# Reading a nanobody's interface with ExbD

The target is the bacterial biopolymer transporter ExbD, possibly just one domain of it: MPDGTRCDILTDTHAIEVDFADKWAEAIGQSLKYATQTGKKAGIVLKLKDRGDEKHLKRLREMARHYSMDIEIFLHRAS

The starting binder is a nanobody: EVQLVESGGGLVQAGGSLRLSCAASGFTYIIIDMTWYRQAPGKEREWVAAITIGGKTGYADSVKGRFTISRDNSKNTVYLQMNSLKPEDTAVYYCNVIDLSGYLYLSDYWGQGTQVTVSS

This is the structural model for those sequences.
């Protein structure tokens, strides 16, 4: 990246940050930063360890909806 | 399809150390996360440690300070350094990887497991 930071994943369409669910707020900032720097869509892969992490997903979705953030969320729940 | 080869398990005395490895191979677009789980007889599978493609790590409370996860992205290999081992660490240790396809689908794959036995 131009500022010396690394985008976790850069695809043809998305700049994607990979974070544990409890880091959802940091993931928003990082994903939007990388999207801005690359001109691509913001994405977050959010890792949920267990059902206790569902509150973090809810918070992420509420924040993104309230402020109309264009972020695509990819979920991984441990099987 | 991604294939996982776990190694490094064995029998060790309490207080000892082992280093587990999990090498991912096969068709993949990108391995975004590698995780160690363990399962002791009669118990549910337990999340132990994970490392993301970006290098972020997480540990279960029961292993913090004793176990260190690391990865070599050029080899698609994750390592688990296990120090100060206790009989309670006895389990089959499983590697899990998360693959992000070129179509942006997440899939996870599991290794066959490697036995770790810690004798008192």
């Amino acid at each position: 990246m131009p500022d010396g930071t690394r985008c976790d994943i850069l695809t043809d369409t998305h700049a994607i940050e990979v974070d544990f669910a409890d880091k959802w707020a940091e993931a928003i900032g990082q994903s939007l930063k990388y999207a801005t720097q690359t001109g691509k869509k913001a994405g977050i892969v959010l890792k949920l360890k267990d059902r206790g992490d569902e509150k973090h997903l809810k918070r992420l979705r509420e924040m993104a909806r309230h402020y109309s953030m264009d972020i695509e969320i990819f979920l991984h729940r441990a099987s | 399809e991604v294939q996982l080869v776990e190694s490094g398990g064995g029998l060790v005395q309490a207080g000892g150390s082992l280093r587990l490895s999990c090498a991912a191979s096969g068709f993949t677009y990108i391995i975004i996360d590698m995780t160690w789980y363990r399962q002791a007889p009669g118990k549910e599978r337990e999340w132990v440690a994970a490392i993301t493609i970006g290098g972020k790590t997480g540990y279960a409370d029961s292993v913090k300070g004793r176990f260190t996860i690391s990865r070599d992205n050029s080899k698609n290999t994750v390592y688990l350094q296990m120090n100060s081992l206790k009989p309670e660490d006895t389990a089959v240790y499983y590697c899990n990887v998360i693959d992000l396809s070129g179509y942006l689908y997440l899939s996870d794959y599991w290794g066959q497991g490697t036995q770790v036995t810690v004798s008192s």

The site is mostly β-strand, with hydrophobic Ile9, Val18, Phe20, Val45 and Phe74 lying among the target's Glu17, Asp19, Lys47 and His76. All structures and binding changes here come from computer prediction, with nothing measured in a lab.

Each design is compared with the parent, the best so far. Mutated residues are always the nanobody's, and their contact partners the target's. Numbering runs sequentially along each chain, without an antibody scheme.

## The CDR2 and CDR3 contacts

Would we regret ordering threonine 52 to serine, isoleucine 98 to leucine and leucine 100 to phenylalanine? Thr52 in CDR2 rests on Val18 and Phe20; in CDR3, Ile98 meets His76 and Leu100 meets Ile9. Probably: predicted binding gets worse. No reliable pose emerges, so contacts cannot single out a culprit.

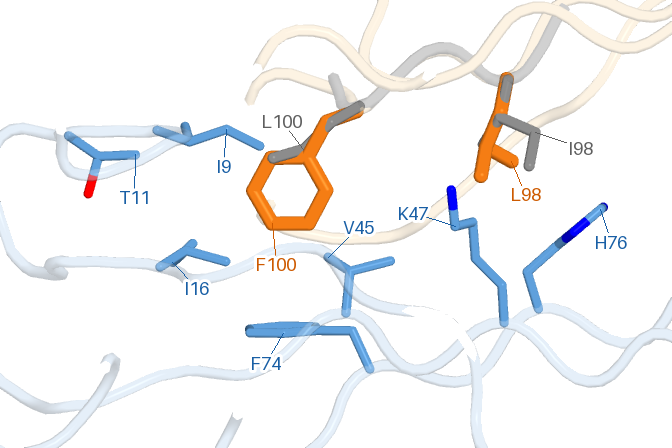
Leucine 100 to phenylalanine and isoleucine 98 to leucine near Ile9 and His76, with old side chains gray, new ones orange and target residues blue. Here and below, any dashes link polar atoms that lie close in one sampled model; the text follows the consensus of the predictions, so the two can differ.

Do lysine 56 to asparagine, isoleucine 98 to tyrosine and leucine 104 to threonine represent an improvement? Lys56 forms salt bridges with Glu17 and Asp19 and hydrogen-bonds to Val18's backbone. Ile98 touches His76, while Leu104 lies against His14 and Phe74. No, a large predicted regression, with no dependable pose. Losing a positive charge beside two acids plausibly contributes.

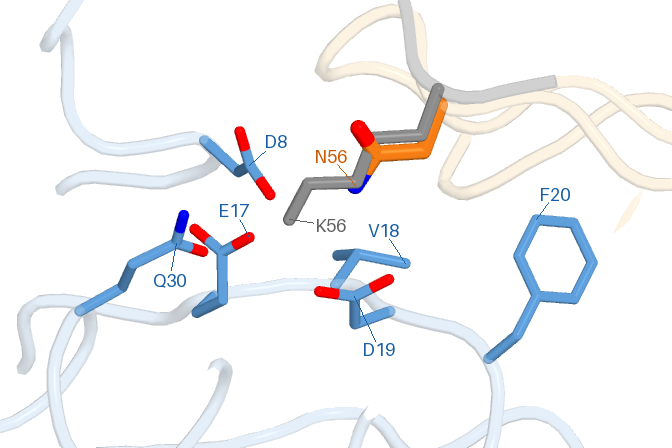
Lysine 56 to asparagine beside Glu17, Val18 and Asp19.

How would you characterise the impact of threonine 57 to serine, leucine 104 to alanine and aspartate 108 to threonine? Thr57 only grazes Phe20, as Asp108 does His76, whereas Leu104 covers His14 and Phe74. The modelled bound state is destabilised. The placement is uncertain, but alanine may be too short to replace leucine's hydrophobic contact.

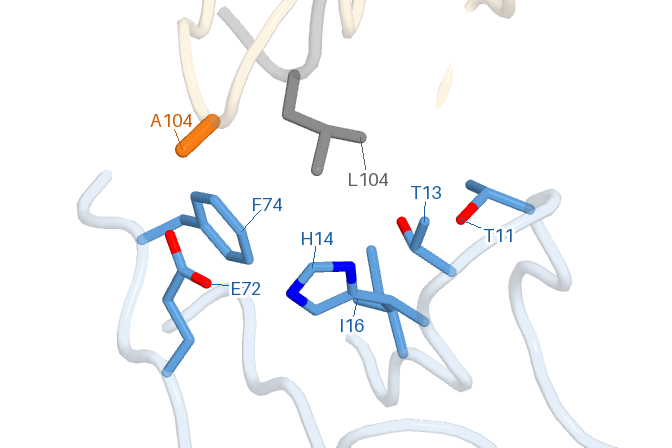
Leucine 104 to alanine near His14 and Phe74.

With aspartate 33 to glutamate, lysine 56 to serine and aspartate 108 to serine, does the nanobody hold on as well? Asp33 in CDR1 pairs with Lys47, Lys56 pairs with Glu17 and Asp19, and Asp108 skims His76. No, it is predicted to hold less well, and its position is unresolved. Removing the charge at 56 is again a suspect.

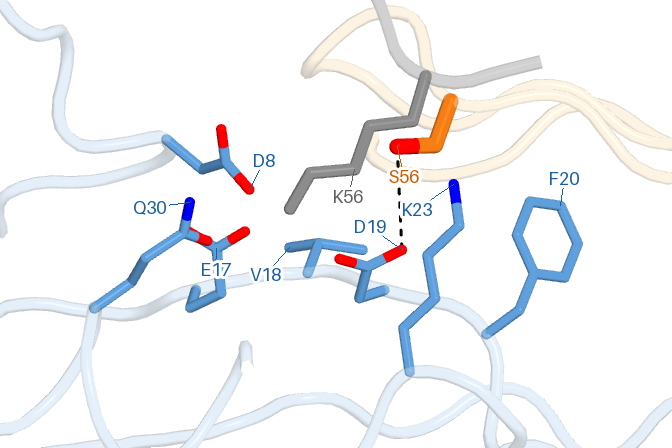
Lysine 56 to serine near Glu17 and Asp19.

## The surface around the target's Val45, Lys47 and Phe20

True or false: aspartate 33 to tyrosine, threonine 35 to isoleucine and leucine 100 to phenylalanine would outperform the parent? Asp33 has its salt bridge to Lys47, Thr35 brushes that lysine, and Leu100 contacts Ile9. True, predicted binding improves, and this becomes the parent.

Tyr33 lies across Val18, Phe20, Val45 and Lys47, hydrogen-bonding to the backbones of Asp19, Val45 and Lys47. Ile35 leans on Lys47, and Phe100 reaches Ile9, Ile16, Val45 and Phe74. Broader hydrophobic coverage probably outweighs the lost salt bridge. Phe100 also appeared in the first design, however, so it guarantees nothing alone.

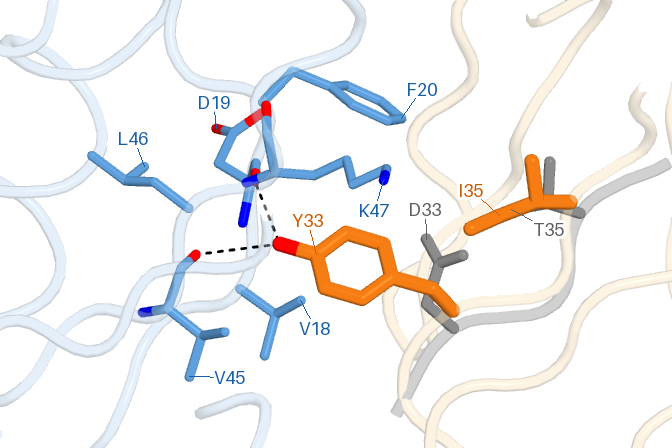
Aspartate 33 to tyrosine and threonine 35 to isoleucine among Val18, Phe20, Val45 and Lys47.

Could you tell me whether tyrosine 33 to leucine, alanine 50 to leucine and glycine 54 to asparagine tend to improve or spoil binding? Tyr33 makes the network just described, Ala50 sits against Phe20, and Gly54 is just within reach of Asp8. They spoil predicted binding badly, leaving no credible pose. Leucine lacks tyrosine's hydroxyl, and at 50 it may crowd Phe20.

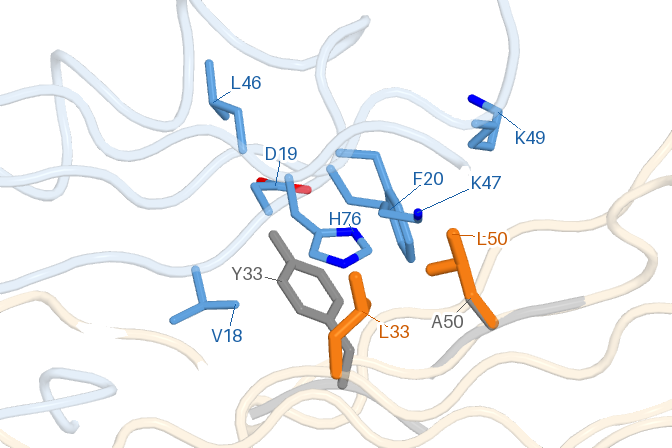
Tyrosine 33 and alanine 50 to leucine, overlaid on the parent's pose near Val18, Phe20 and Lys47.

Are isoleucine 35 to threonine, glycine 58 to valine and glycine 102 to arginine an order we would regret? Ile35 rests on Lys47, Gly58 hardly meets Phe20, and Gly102 has no lasting partner. No, predicted binding improves, and all three carry forward.

Thr35 keeps the Lys47 contact, Val58 settles against Phe20 and Lys49, and Arg102 finds no steady partner. The nanobody's framework Trp47 also gains a hydrogen bond to the target's Asp50. Valine filling space that glycine left empty is the likeliest explanation, though it is not tested alone.

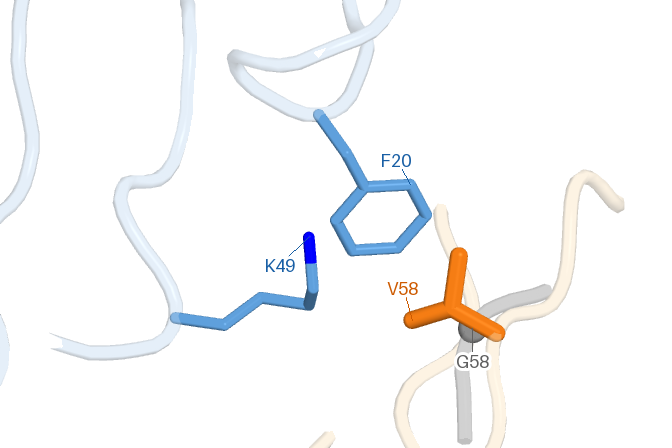
Glycine 58 to valine beside Phe20 and Lys49.

Is a design with tyrosine 33 to asparagine, threonine 52 to alanine and leucine 106 to glutamine an improvement? Tyr33 and Thr52 both contact Val18 and Phe20, and Leu106 in CDR3 now lies on Val45 and His76. No, predicted binding regresses sharply. There is no trustworthy pose to inspect, but all three mutations plausibly weaken packing.

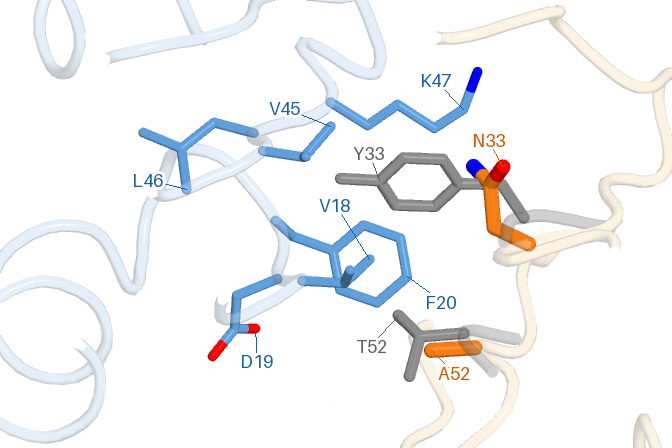
Tyrosine 33 to asparagine and threonine 52 to alanine, overlaid on the parent's pose near Val18, Phe20 and Val45.

What do tyrosine 33 to aspartate, valine 58 to glycine and phenylalanine 100 to leucine do to the bound state? Tyr33 spans Val18 to Lys47, Val58 touches Phe20 and Lys49, and Phe100 covers Ile9, Ile16, Val45 and Phe74. They destabilise it in the prediction.

Asp33 recovers its Lys47 salt bridge, but Gly58 scarcely reaches Phe20 and Leu100 keeps only Ile9. This is the starting sequence plus Arg102, so that arginine alone cannot account for the progress.

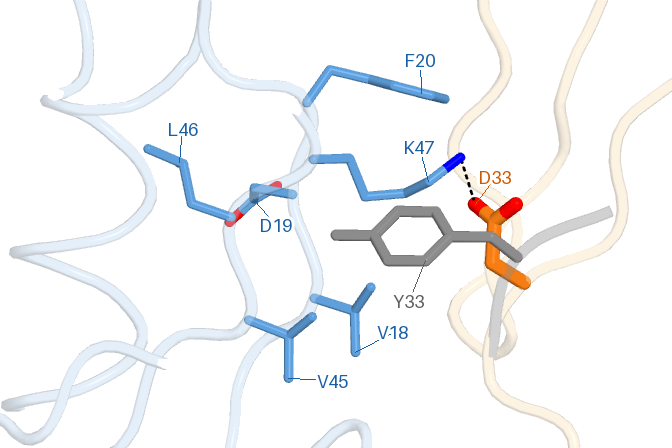
Tyrosine 33 to aspartate near Val18, Phe20, Val45 and Lys47.

Does the grip survive glycine 54 to aspartate, valine 58 to alanine and phenylalanine 100 to tryptophan? Gly54 skirts Asp8, Val58 contacts Phe20 and Lys49, and Phe100 occupies the patch around Ile16. No, the predicted hold is far weaker, without a well-defined pose. Tryptophan may be too bulky, and alanine too small.

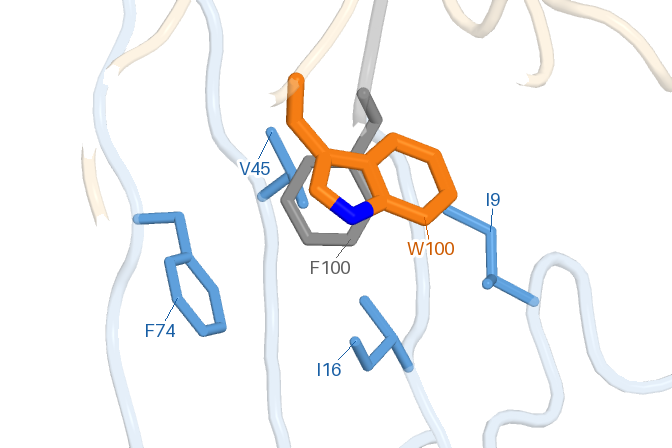
Phenylalanine 100 to tryptophan, overlaid on the parent's pose among Ile9, Ile16, Val45 and Phe74.

## The target's His76 and its neighbours

True or false: tyrosine 33 to aspartate, threonine 57 to tryptophan and isoleucine 98 to glycine would beat the parent? Tyr33 has its packing and backbone hydrogen bonds, Thr57 grazes Phe20, and Ile98 presses on His76. True, the prediction improves, giving a new parent.

This time Asp33 hydrogen-bonds to His76, as does the nanobody's Asn96. Gly98 and Trp57 make only glancing contacts, while framework Tyr37 bonds to Lys49's backbone and Trp110 meets Ala78. Removing the side chain at 98 may give polar partners access to the histidine. The same aspartate appeared in a weaker design, so its value seems to depend on its neighbours.

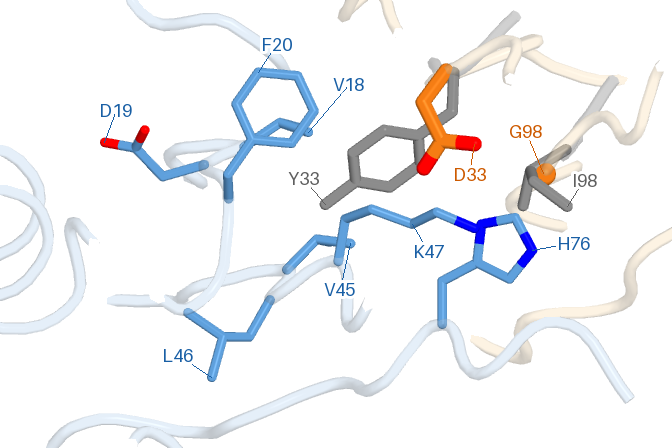
Tyrosine 33 to aspartate and isoleucine 98 to glycine near Lys47 and His76.

Would you say aspartate 33 to serine, asparagine 96 to threonine and leucine 106 to lysine help or spoil binding? All three original residues contact His76, the first two through hydrogen bonds. They spoil predicted binding severely. No pose is convincing, but disturbing three of the histidine's partners at once is a plausible cause.

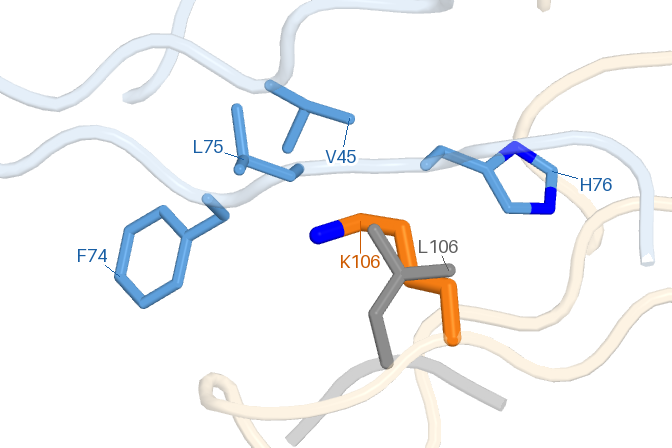
Leucine 106 to lysine near Val45, Phe74 and His76.

Would we be sorry to order alanine 50 to valine, glycine 54 to aspartate and phenylalanine 100 to tyrosine? Ala50 touches Phe20, Gly54 brushes Asp8, and Phe100 covers its hydrophobic patch. Probably: predicted binding is much worse.

The pose shifts. Val50 keeps Phe20 and Asp54 grazes Arg6, but Tyr100 trades Ile16 and Phe74 for Val18 and His76, while Asp33 leaves His76 for Lys47. The added hydroxyl may suit the nonpolar patch poorly.

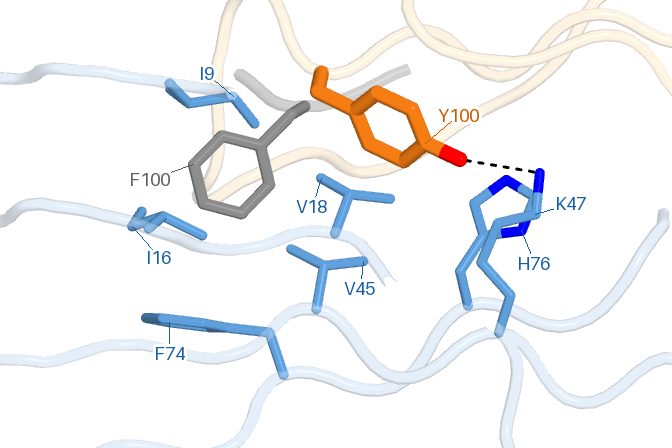
Phenylalanine 100 to tyrosine among Ile9, Ile16, Val45, Phe74 and His76.

Do aspartate 33 to proline, threonine 35 to valine and aspartate 108 to alanine amount to an improvement? Both aspartates contact His76, and Thr35 lightly touches Lys47. No, a steep predicted regression, with no reliable placement. Proline cannot reproduce Asp33's side-chain hydrogen bond and may distort CDR1.

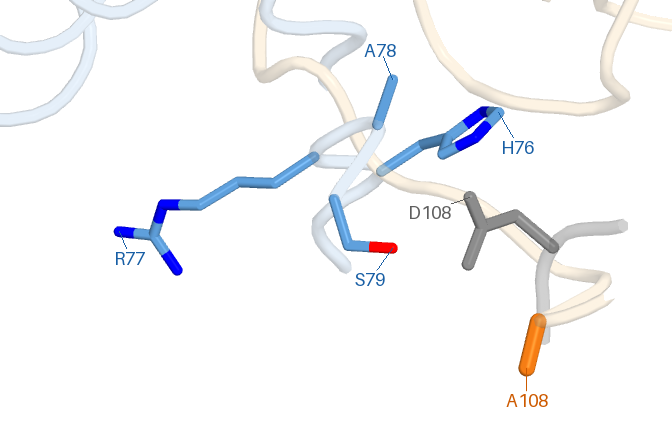
Aspartate 108 to alanine, overlaid on the parent's pose beside His76, Arg77 and Ala78.

How does the bound state respond to threonine 52 to serine, glycine 98 to aspartate and leucine 106 to phenylalanine? Thr52 contacts Val18 and Phe20, Gly98 skims His76, and Leu106 rests against it. The modelled complex is strongly destabilised.

Asp98 gains a salt bridge to Lys47 and a hydrogen bond to His76, and Phe106 adds Val45. Yet the pose moves, Ser52 loses Val18, and Asp33 switches from His76 to Lys47. The new contacts apparently fail to repay those displaced.

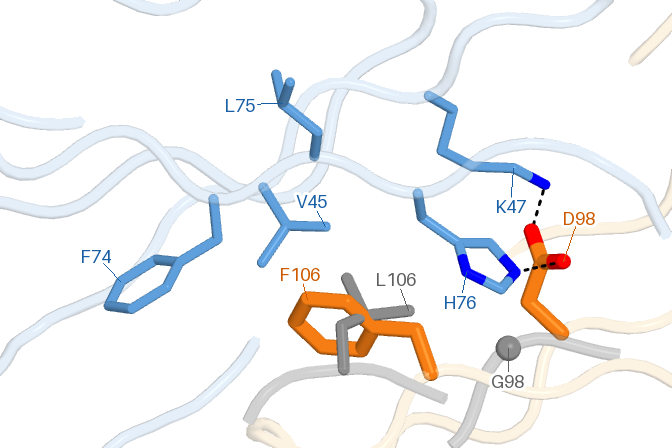
Leucine 106 to phenylalanine and glycine 98 to aspartate near Val45, Lys47 and His76.

Does the nanobody hold as firmly with aspartate 33 to arginine, alanine 50 to serine and leucine 106 to asparagine? Asp33 and Leu106 engage His76, and Ala50 meets Phe20. No, its predicted hold is far poorer and its pose uncertain. Arginine may be repelled by nearby Lys47, while the other mutations make nonpolar contacts polar.

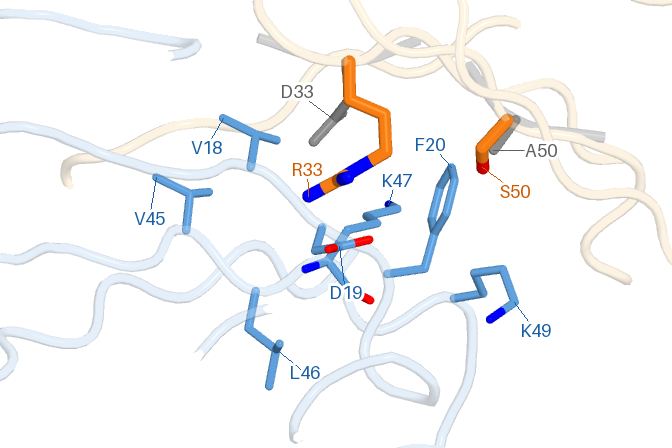
Aspartate 33 to arginine and alanine 50 to serine, overlaid on the parent's pose near Phe20 and Lys47.

## The target's strands around Val18 and Phe74

True or false: isoleucine 53 to tryptophan, lysine 56 to phenylalanine and phenylalanine 100 to arginine would outdo the parent? Ile53 touches Asp8 and Val18, Lys56 now pairs with Asp8 and Glu17, and Phe100 lies on Ile9, Ile16, Val45 and Phe74. False, it is predicted to fall far short. No clear pose forms, but a ring facing acids and a charge facing hydrophobic residues both look mismatched.

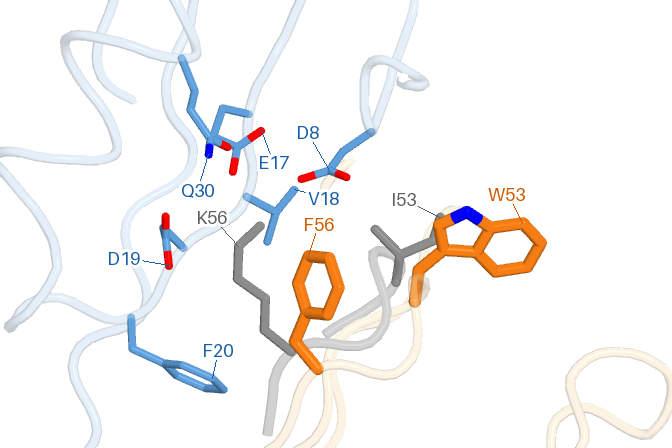
Lysine 56 to phenylalanine and isoleucine 53 to tryptophan, overlaid on the parent's pose near Asp8, Glu17 and Val18.

May I ask whether asparagine 96 to lysine, valine 97 to alanine and leucine 106 to phenylalanine improve or spoil binding? Asn96 hydrogen-bonds to His76, Val97 brushes it, and Leu106 packs against it. They spoil predicted binding by a wide margin.

Phe106 spreads over Val45, Phe74, Leu75 and His76, but Ala97 has no steady partner, and neither Lys96 nor Asp33 hydrogen-bonds to His76. The nanobody's Ile32 also loses Ile9 and Val45. These losses probably outweigh the ring's extra reach.

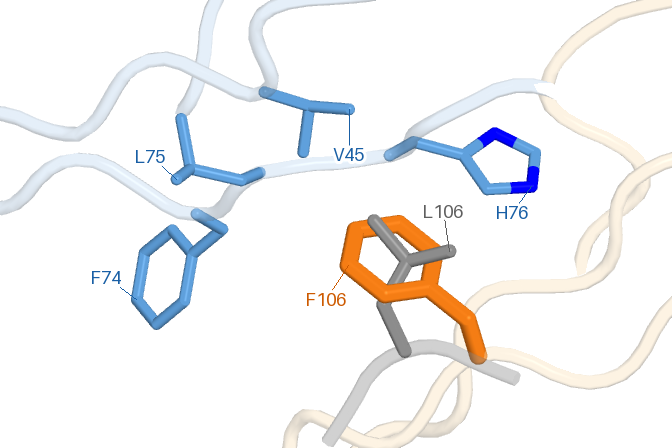
Leucine 106 to phenylalanine beside Val45, Phe74, Leu75 and His76.

Would we regret alanine 50 to phenylalanine, isoleucine 51 to phenylalanine and threonine 52 to lysine? Ala50 and Thr52 lie against Phe20, Thr52 also meets Val18, and Ile51 only grazes Phe20. Very likely: predicted binding drops heavily, with no dependable pose. Three larger side chains may overcrowd this stretch of CDR2.

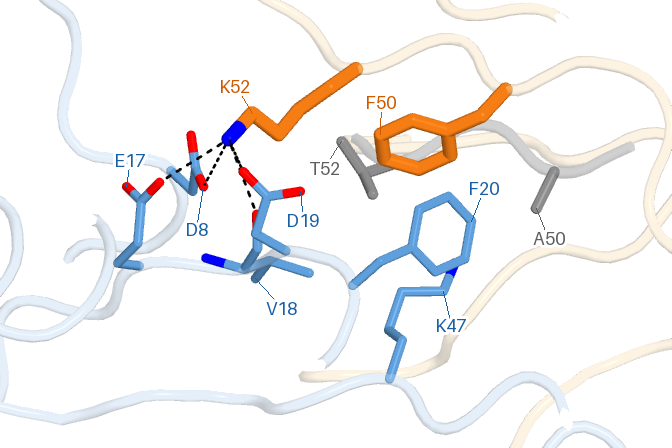
Threonine 52 to lysine and alanine 50 to phenylalanine near Val18 and Phe20.

## What ExbD asks of a binder

The best design is the parent that introduced Trp57 and Gly98: EVQLVESGGGLVQAGGSLRLSCAASGFTYIIIDMTWYRQAPGKEREWVAAITIGGKWVYADSVKGRFTISRDNSKNTVYLQMNSLKPEDTAVYYCNVGDFSRYLYLSDYWGQGTQVTVSS

It also keeps Val58, Phe100 and Arg102, while positions 33 and 35 are back to their starting residues. Its interface is confidently modelled, and its predicted binding is far better than at the start.

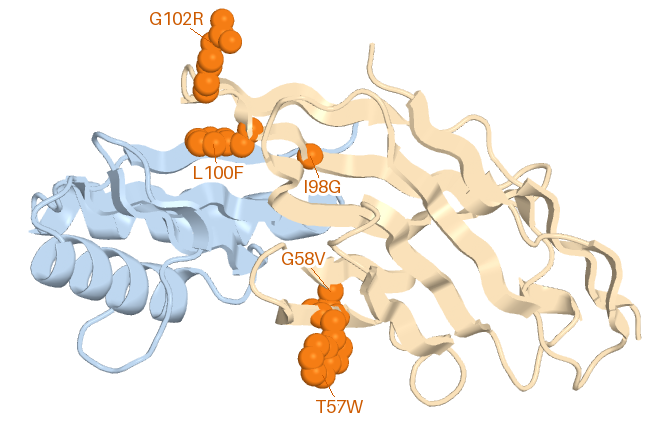
The whole complex, with the target pale blue, the nanobody pale orange and side chains that differ from the start as orange spheres.

The predictions favor phenylalanine at 100 over the target's Ile9, Ile16, Val45 and Phe74, supported by Ile32 and Leu104. Around the target's Phe20 they favor compact side chains: Ala50, Thr52 and Val58. Lys56 supplies a positive charge for the target's Asp8 and Glu17. The target's His76 takes hydrogen bonds from Asp33 and Asn96, with Leu106 alongside and glycine at 98 apparently making room. Framework Tyr37, Trp47 and Trp110 extend the interface to the target's Lys47, Lys49, Asp50 and Ala78.

The predictions discourage removing the charge at 56, enlarging 50, putting a bulkier or more polar residue at 100, replacing Leu106, and adding contacts that displace the hydrogen bonds to His76. Because mutations always arrive in threes, these preferences are inferences about combinations, and whether any design really binds remains unknown.